A nanobody against an anti-sigma B factor antagonist

The target is the anti-sigma B factor antagonist of Solidesulfovibrio carbinolicus, and the binder is a 121-residue nanobody.

Target sequence: MNNTNTAVTIALTGDITHANSSQWHERLLAALHDVKGLVVDAADLRMLSSAGLRMLLLLHRTAASRGQLLALASLPAAARDVMSVTGFLQHFAVYDNVEEAQKVLQAQP

Starting nanobody: QVQLVETGGGSVQAGDSLTLSCAASERLFSFDALGWYRQVPGKEREPVAALLVDIDLINYADSVEGRFTISRDNAKNTMYLRMSSLKPEDTAVYYCAAIRFSYDLGVVIYWGQGTQVTVSS

A model of the two together, with the target as the first chain:
Amino acid sequence: MNNTNTAVTIALTGDITHANSSQWHERLLAALHDVKGLVVDAADLRMLSSAGLRMLLLLHRTAASRGQLLALASLPAAARDVMSVTGFLQHFAVYDNVEEAQKVLQAQP
Amino acid sequence: QVQLVETGGGSVQAGDSLTLSCAASERLFSFDALGWYRQVPGKEREPVAALLVDIDLINYADSVEGRFTISRDNAKNTMYLRMSSLKPEDTAVYYCAAIRFSYDLGVVIYWGQGTQVTVSS
């Protein structure tokens, strides 16, 4: 239940580690404020640690509880492999690029 | 050089429980993730359960959540899959895996030999 028809995009970049995952979590949560949904642009993501996976799962749960849409776009092969083999990928809507993700999210009623 | 050996497979009836064991040749703490996978002939191997070693975060496939439990005993270098309320659909070859995250290759997976689980109605 959001007050806008906008799906926003935020880039997730670099190494997502135990040391920085809380700051990323807060930044991404702030981006979910009063929006239809969020596209996480992962094109410049280098490393996704266990703390990063946990952070994404928590973000997913928050978006779902608020009825907001969450998508991951442009996952590098390394991050996709980690998420796939650990079974985390099943929790997310994943797209090849931001443009496709935005198109799908904005088409939702 | 990493060797994983599964034991505990077999034939059981629907509703039964079965525990699989996987002994590793290295300390479990040397891996980033541990997991169990299964394969039905003609289909791709699919994840069943995974454990992220450094934070003990566990993820299950939807089809087994609430029925299966992954666990480990670091002192014995052994991981386990406790399977309860087994269904015929759980019939598969089960593989344990140890996983290292590599920035060059994404992941490196070390597989066990597989153990058959057959669930009869």

The target's site is mostly helical, with a largely nonpolar patch (Leu53, Val82, Val85, Thr86, Phe88) alongside the polar Ser50, Arg54, Asp81, Gln90 and His91. The nanobody's CDR2 loop meets the Ser50 and Phe88 side, while CDR3 covers the two valines. Numbering is sequential along each chain and follows no antibody scheme. All structures and outcomes here are computed predictions, not experimental results. Each mutant is built from, and compared with, the best design so far, called the baseline.

1. Y103R, D104G and V107P change CDR3. Tyr103 and Asp104 have no steady partner, while Val107 rests on target Asp81, Val82 and Val85. For this mutant, the interface is predicted to bind better, and it becomes the baseline. Arg103 forms a salt bridge with target Asp15, despite lying near target Arg46. Gly104 hydrogen-bonds to that arginine, backbone to backbone, and Pro107 keeps valine's contacts. The new bonds or proline's rigidity could explain the gain.

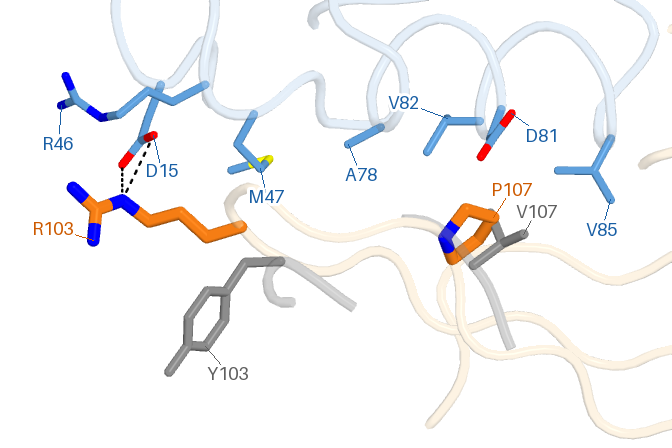
Y103R and V107P near target Asp15, Arg46, Asp81, Val82 and Val85, with old side chains gray, new ones orange and target residues blue. Each close-up shows one of several predicted models, with close polar atoms joined by dashes; only those that persist from model to model count as bonds in the text.

2. D54P and N59W alter CDR2. Asp54 hydrogen-bonds to target His18 and Ser50. Asn59 bonds to target His91 and the backbone of Thr86 and Gly87, and lies against Phe88. The pair is evaluated for binding, and the predicted call is unfavorable. Pro54 only grazes Ser50. Trp59 packs broadly and keeps the His91 bond, but this may not repay the lost backbone bonds.

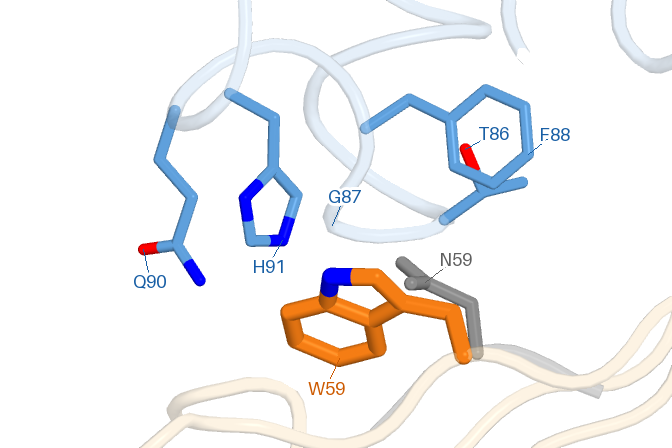
N59W beside target Thr86, Gly87, Phe88, Gln90 and His91.

3. D32L, A50L and D54H replace Asp32, which brushes target Ser50; Ala50, which sits on target Thr86; and Asp54, bonded to target His18 and Ser50. In this mutant, predicted binding is greatly diminished. No reliable bound arrangement emerges, so contacts cannot explain the loss.

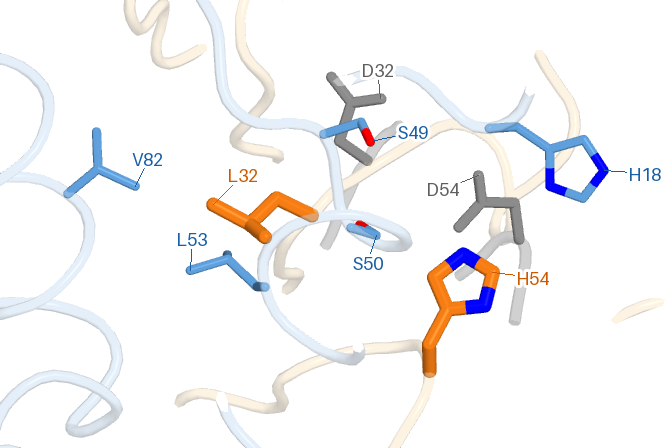
D32L and D54H near target His18, Ser49 and Ser50.

4. A50R, F101H and R103Y come together. Ala50 touches target Thr86, Phe101 covers target Ser49, Leu53, Val82 and Thr86, and Arg103 pairs with target Asp15. The computed verdict is strongly detrimental, and the binder's placement is uncertain. Putting charged or polar groups against a mostly nonpolar surface is a plausible cause.

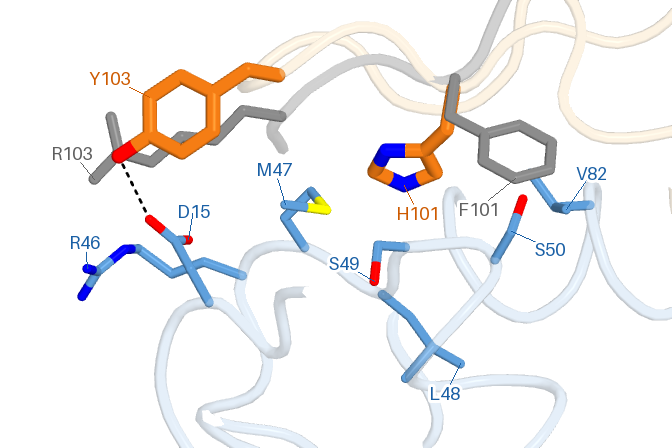
F101H and R103Y near target Asp15, Arg46, Ser49 and Val82.

5. D54V and N59G exchange Asp54, bonded to target His18 and Ser50, and Asn59, bonded to target Thr86, Gly87 and His91. The binder with both is predicted to underperform the baseline by far, with no dependable model of the complex. Neither valine nor glycine offers side-chain hydrogen bonds, which probably matters here.

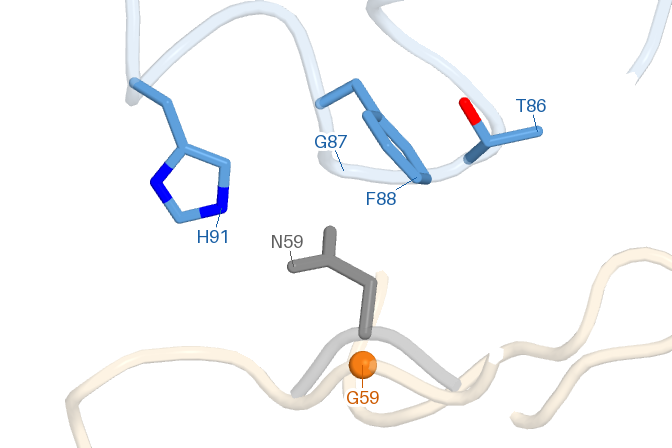
N59G, laid onto the earlier design's pose, beside target Thr86, Gly87, Phe88 and H​is91.

6. A33G, G104A and I109T affect Ala33, which skims target Thr86; Gly104, bonded to the backbone of target Arg46; and Ile109, resting on target Val85. Think of these as a predicted downgrade to binding. Gly33 and Ala104 hold no steady contact, and Thr109 scarcely reaches Val85. Thinner nonpolar cover or the missing backbone bond may be responsible.

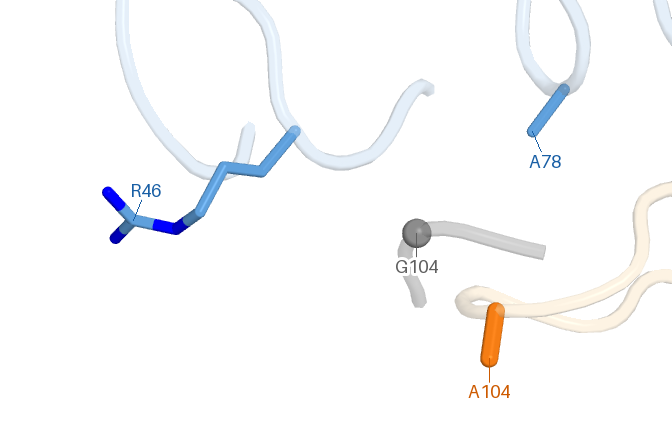
G104A near target Arg46 and Ala78.

7. L52P, L105Y and I109F replace Leu52, nestled against target Ser50, Leu53 and Phe88; Leu105, grazing target Ala78; and Ile109, on target Val85. For this mutant, the modelled interface binds far worse. Tyr105 and Phe109 keep the same partners, but Pro52 trades Ser50 and Leu53 for target Thr86, and some framework packing disappears. Proline may distort the start of CDR2.

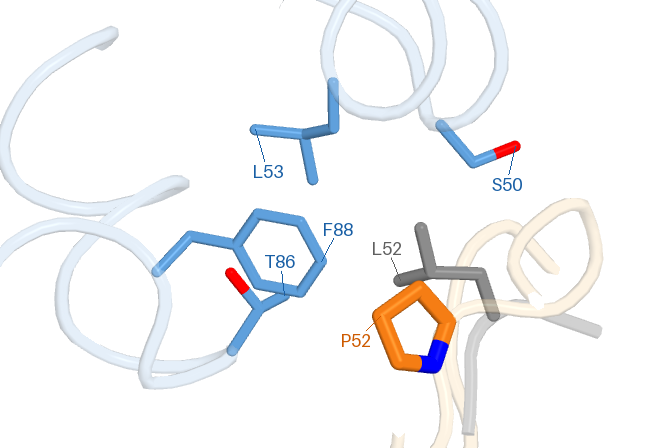
L52P among target Ser50, Leu53, Thr86 and Phe88.

8. N59T, I99L and F101S change Asn59, with its bonds to the target backbone; Ile99, on target Val85; and Phe101, spread across the nonpolar patch. Evaluated for binding, they draw a strongly unfavorable prediction. The complex is too uncertain to interpret, though serine is unlikely to fill the space of a phenyl ring.

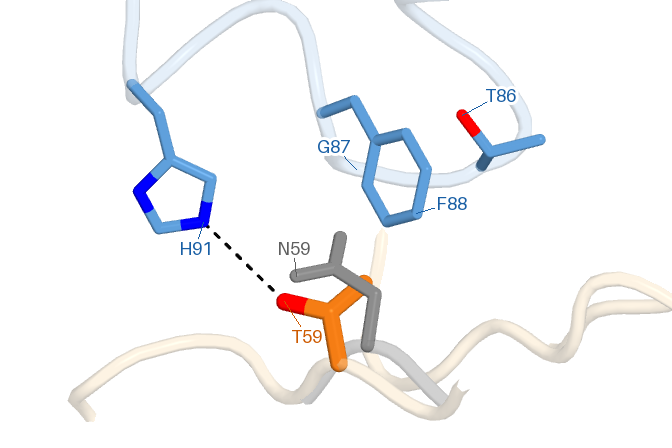
N59T beside target Thr86, Gly87, Phe88 and His91.

9. D32N and I58P replace Asp32, in glancing contact with target Ser50, and Ile58, which has no steady partner. Predicted binding is enhanced, and this mutant becomes the baseline. The contacts are unchanged and do not explain why. Removing a charge or stiffening CDR2 might help indirectly.

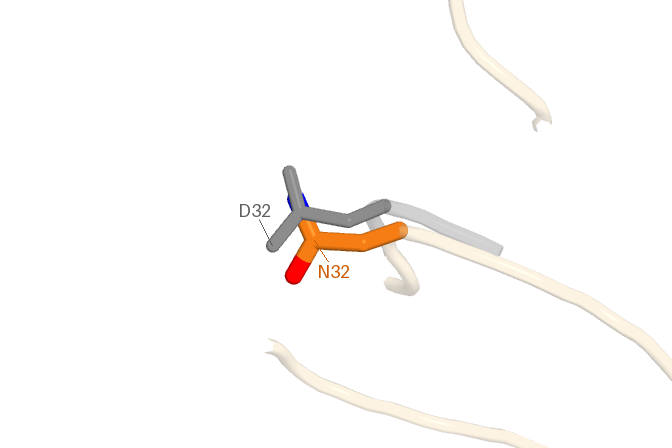
D32N, with no target residue close enough to be drawn.

10. I55V, R100N and R103Y span two loops. Ile55 leans on target Ser50 and Arg54, Arg100 has no regular contact, and Arg103 pairs with target Asp15, touching Met47 near Arg46. The computed verdict is inconsequential, so the baseline stays. Val55 keeps the packing, Asn100 remains unengaged, and Tyr103 hydrogen-bonds to Asp15 while touching Met47. The salt bridge therefore seems replaceable.

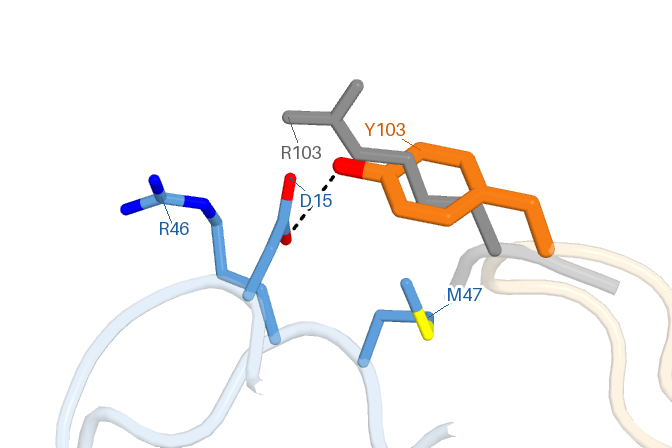
R103Y beside target Asp15, Arg46 and Met47.

11. S102R, L105R and G106S lie in CDR3, where Ser102 has no steady contact and Leu105 and Gly106 just reach target Ala78. The binder with these substitutions is predicted to outbind the baseline and replaces it. Ser106 now packs against target Asp81 and hydrogen-bonds to it, a natural role for a hydroxyl beside a carboxylate. The arginines gain no contacts, although their charge could also contribute.

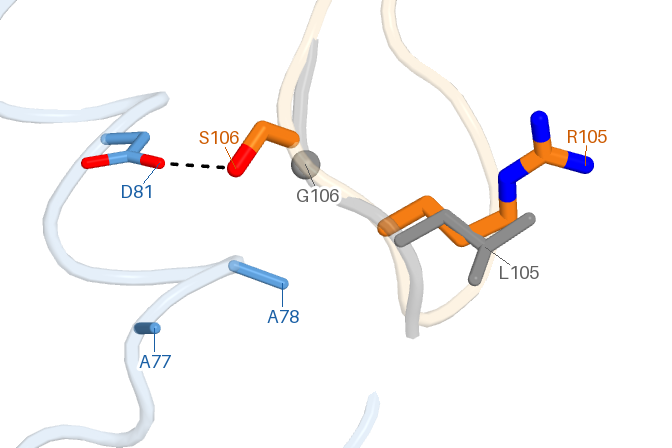
G106S and L105R near target Ala77, Ala78 and Asp81.

12. L52H, I99S and P107Y replace Leu52, on target Ser50, Leu53 and Phe88; Ile99, on target Val85; and Pro107, on target Asp81, Val82 and Val85. Think of this set as a large downgrade to expected binding. No trustworthy docking results, but polar groups at binder positions 52 and 99 plausibly suit the nonpolar patch poorly.

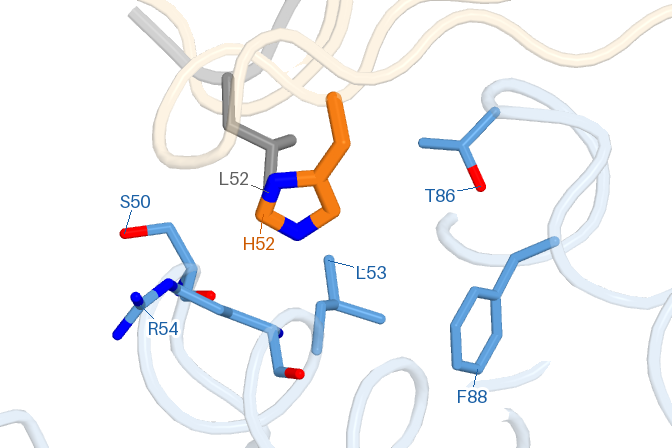
L52H among target Ser50, Leu53, Arg54, Thr86 and Phe88.

13. L52S, N59S and F101Y alter Leu52 and Phe101, which share target Leu53, and Asn59, bonded to target Thr86, Gly87 and His91. For this mutant, the interface is predicted to bind far worse. Ser52 merely brushes the target, Ser59 keeps only the Thr86 bond, and Tyr101 holds target Val82 and Thr86 but not Leu53. The short serines probably leave gaps.

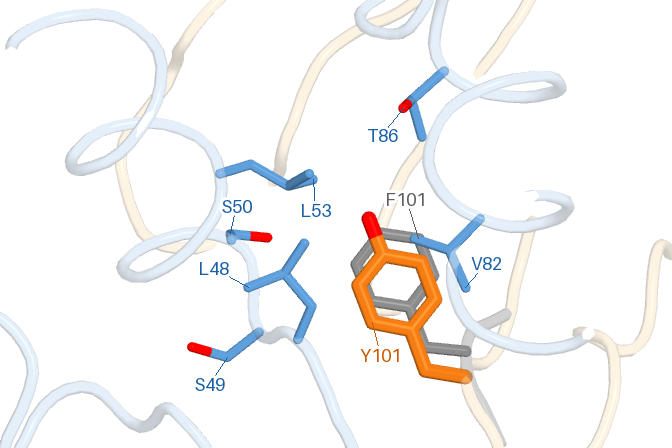
F101Y near target Ser49, Leu53, Val82 and Thr86.

14. I55G and L57I change binder Ile55 and Leu57. Both lie against target Arg54, and Ile55 also meets target Ser50. On evaluation, the predicted effect on binding is unfavorable. Ile57 retains Arg54, but Gly55 loses its contacts, and binder Asp54 releases Ser50. Position 55 may need a side chain to cover this edge.

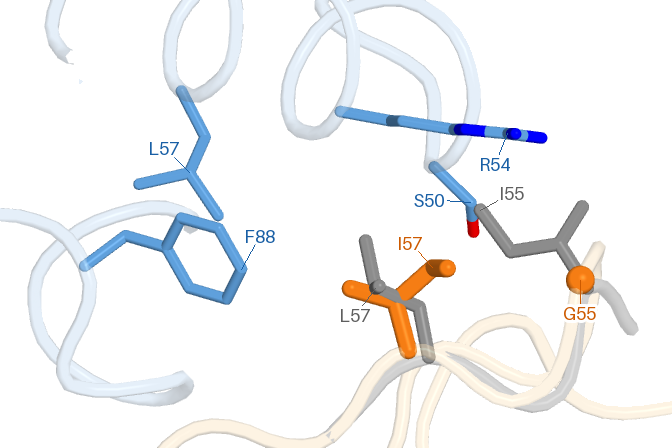
L57I and I55G near target Ser50, Arg54, Leu57 and Phe88.

15. I55T and P107Y replace Ile55, on target Ser50 and Arg54, and Pro107, on target Asp81, Val82 and Val85. The mutant's modelled binding is sharply diminished. Thr55 keeps only Arg54, and Tyr107 only Val82. Tyrosine may be too bulky for a spot that accommodates valine and proline, though neither substitution is tested alone.

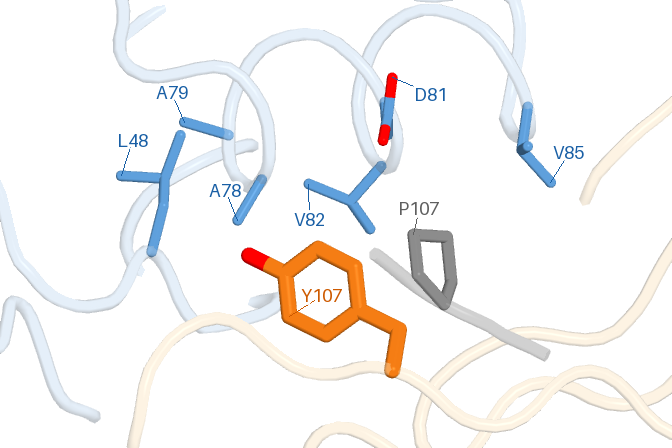
P107Y beside target Asp81, Val82 and Val85.

16. A50Q and I55E put polar side chains where Ala50 touches target Thr86 and Ile55 touches target Ser50 and Arg54. The predicted verdict is inconsequential, and neither is kept. Gln50 still meets Thr86. Glu55 retains the packing and hydrogen-bonds to target His18, Ser50 and the Ala51 backbone, while binder Asp54 loses its Ser50 bond. That loss, plus the cost of stripping water from glutamate, may cancel the gains.

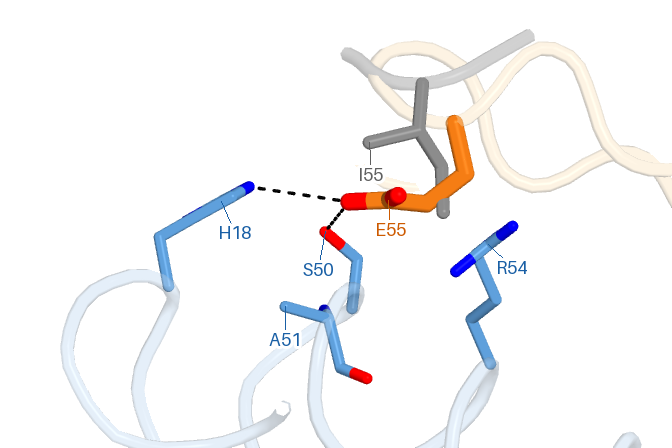
I55E beside target His18, Ser50, Ala51 and Arg54.

17. L52F, I55Y and G104D enlarge Leu52, on target Ser50, Leu53 and Phe88; Ile55, on target Ser50 and Arg54; and Gly104, now only grazing target Arg46 and Ala78. This binder is expected to fall far short of the baseline. Yet Phe52 adds target Thr86, Tyr55 bonds to target His18, and Asp104 makes a backbone bond with Arg46, although binder Asp54 lets go of Ser50. The contacts do not explain the loss; crowding by the rings is one possibility.

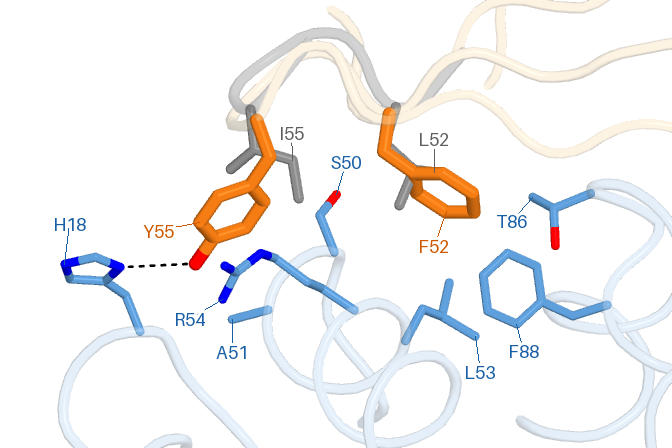
L52F and I55Y near target His18, Ser50, Leu53, Arg54 and Phe88.

18. D54A, I55V and R105S shorten Asp54, bonded to target Ser50; Ile55, on target Ser50 and Arg54; and Arg105, skimming target Ala78. Think of them as neutral for predicted binding, leaving the baseline in place. Ala54 gives up the bond, Val55 adds target Ala51, and Ser105 stays peripheral. The backbone of binder Asn32 now bonds to Ser50, perhaps compensating.

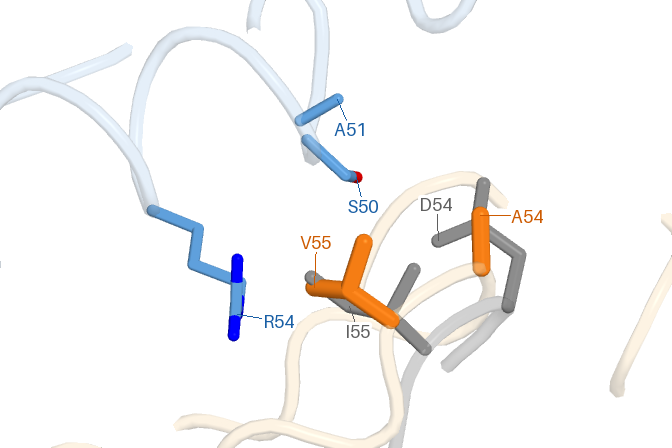
I55V and D54A beside target Ser50, Ala51 and Arg54.

19. L52Y, N59V and S106F replace Leu52, on target Ser50, Leu53 and Phe88; Asn59, bonded to target Thr86, Gly87 and His91; and Ser106, bonded to target Asp81. For this mutant, the computed interface binds worse. Tyr52 bonds to Thr86, while binder Phe101 loses Leu53 and Thr86. Val59 touches only Phe88, and Phe106 lies on Asp81 and target Val85. The new contacts apparently cannot replace the hydrogen bonds and packing given up.

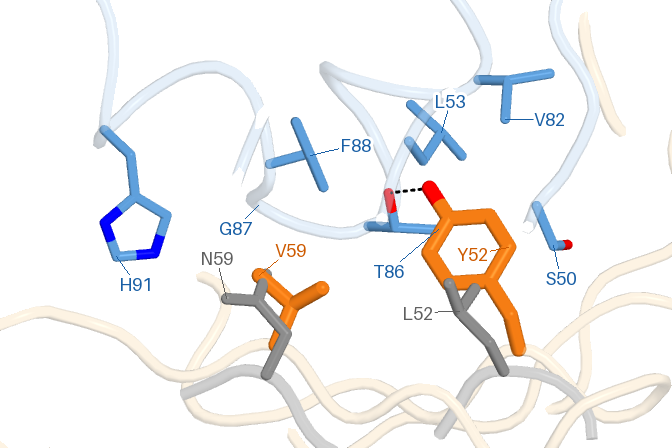
L52Y and N59V near target Leu53, Thr86, Gly87, Phe88 and His91.

The best design overall is mutant 11, carrying D32N, I58P, S102R, Y103R, D104G, L105R, G106S and V107P. It is predicted to bind far better than the start, with a confidently modelled interface.

Final nanobody: QVQLVETGGGSVQAGDSLTLSCAASERLFSFNALGWYRQVPGKEREPVAALLVDIDLPNYADSVEGRFTISRDNAKNTMYLRMSSLKPEDTAVYYCAAIRFRRGRSPVIYWGQGTQVTVSS

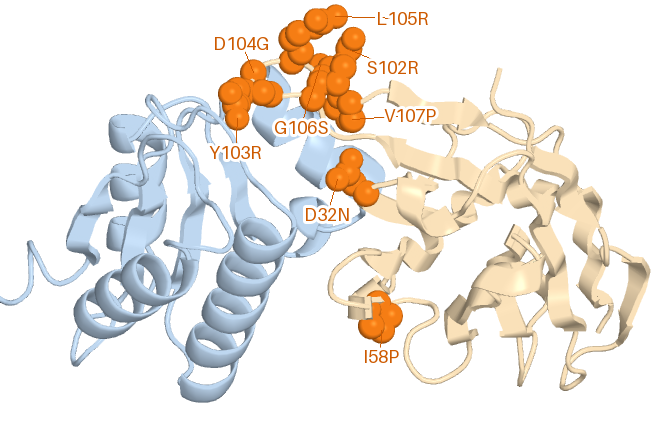
The final complex, with the target pale blue, the binder pale orange and side chains that differ from the start as orange spheres.

The predictions favor a binder that fits the target's nonpolar patch closely: Leu52 on target Leu53 and Phe88, Phe101 on target Leu53, Val82 and Thr86, and Ile99, Ile109 and a compact Pro107 around target Val85. They also favor short polar side chains where hydrogen bonds are available, namely Asn59 at the target's Thr86 and Gly87 backbone and Ser106 at target Asp81. Framework Tyr37 adds a bond to the backbone of target Val85.

There is more freedom at the binder's edges, where alanine at 54, valine or glutamate at 55, and tyrosine at 103 all appear in neutral mutants. The predictions discourage replacing Leu52, Asn59 or Phe101, putting tyrosine at 107, or removing the side chain at 55. Because every mutant combines substitutions, these preferences remain inferences, but together they suggest that snug packing and preserved hydrogen bonds matter more than added bulk.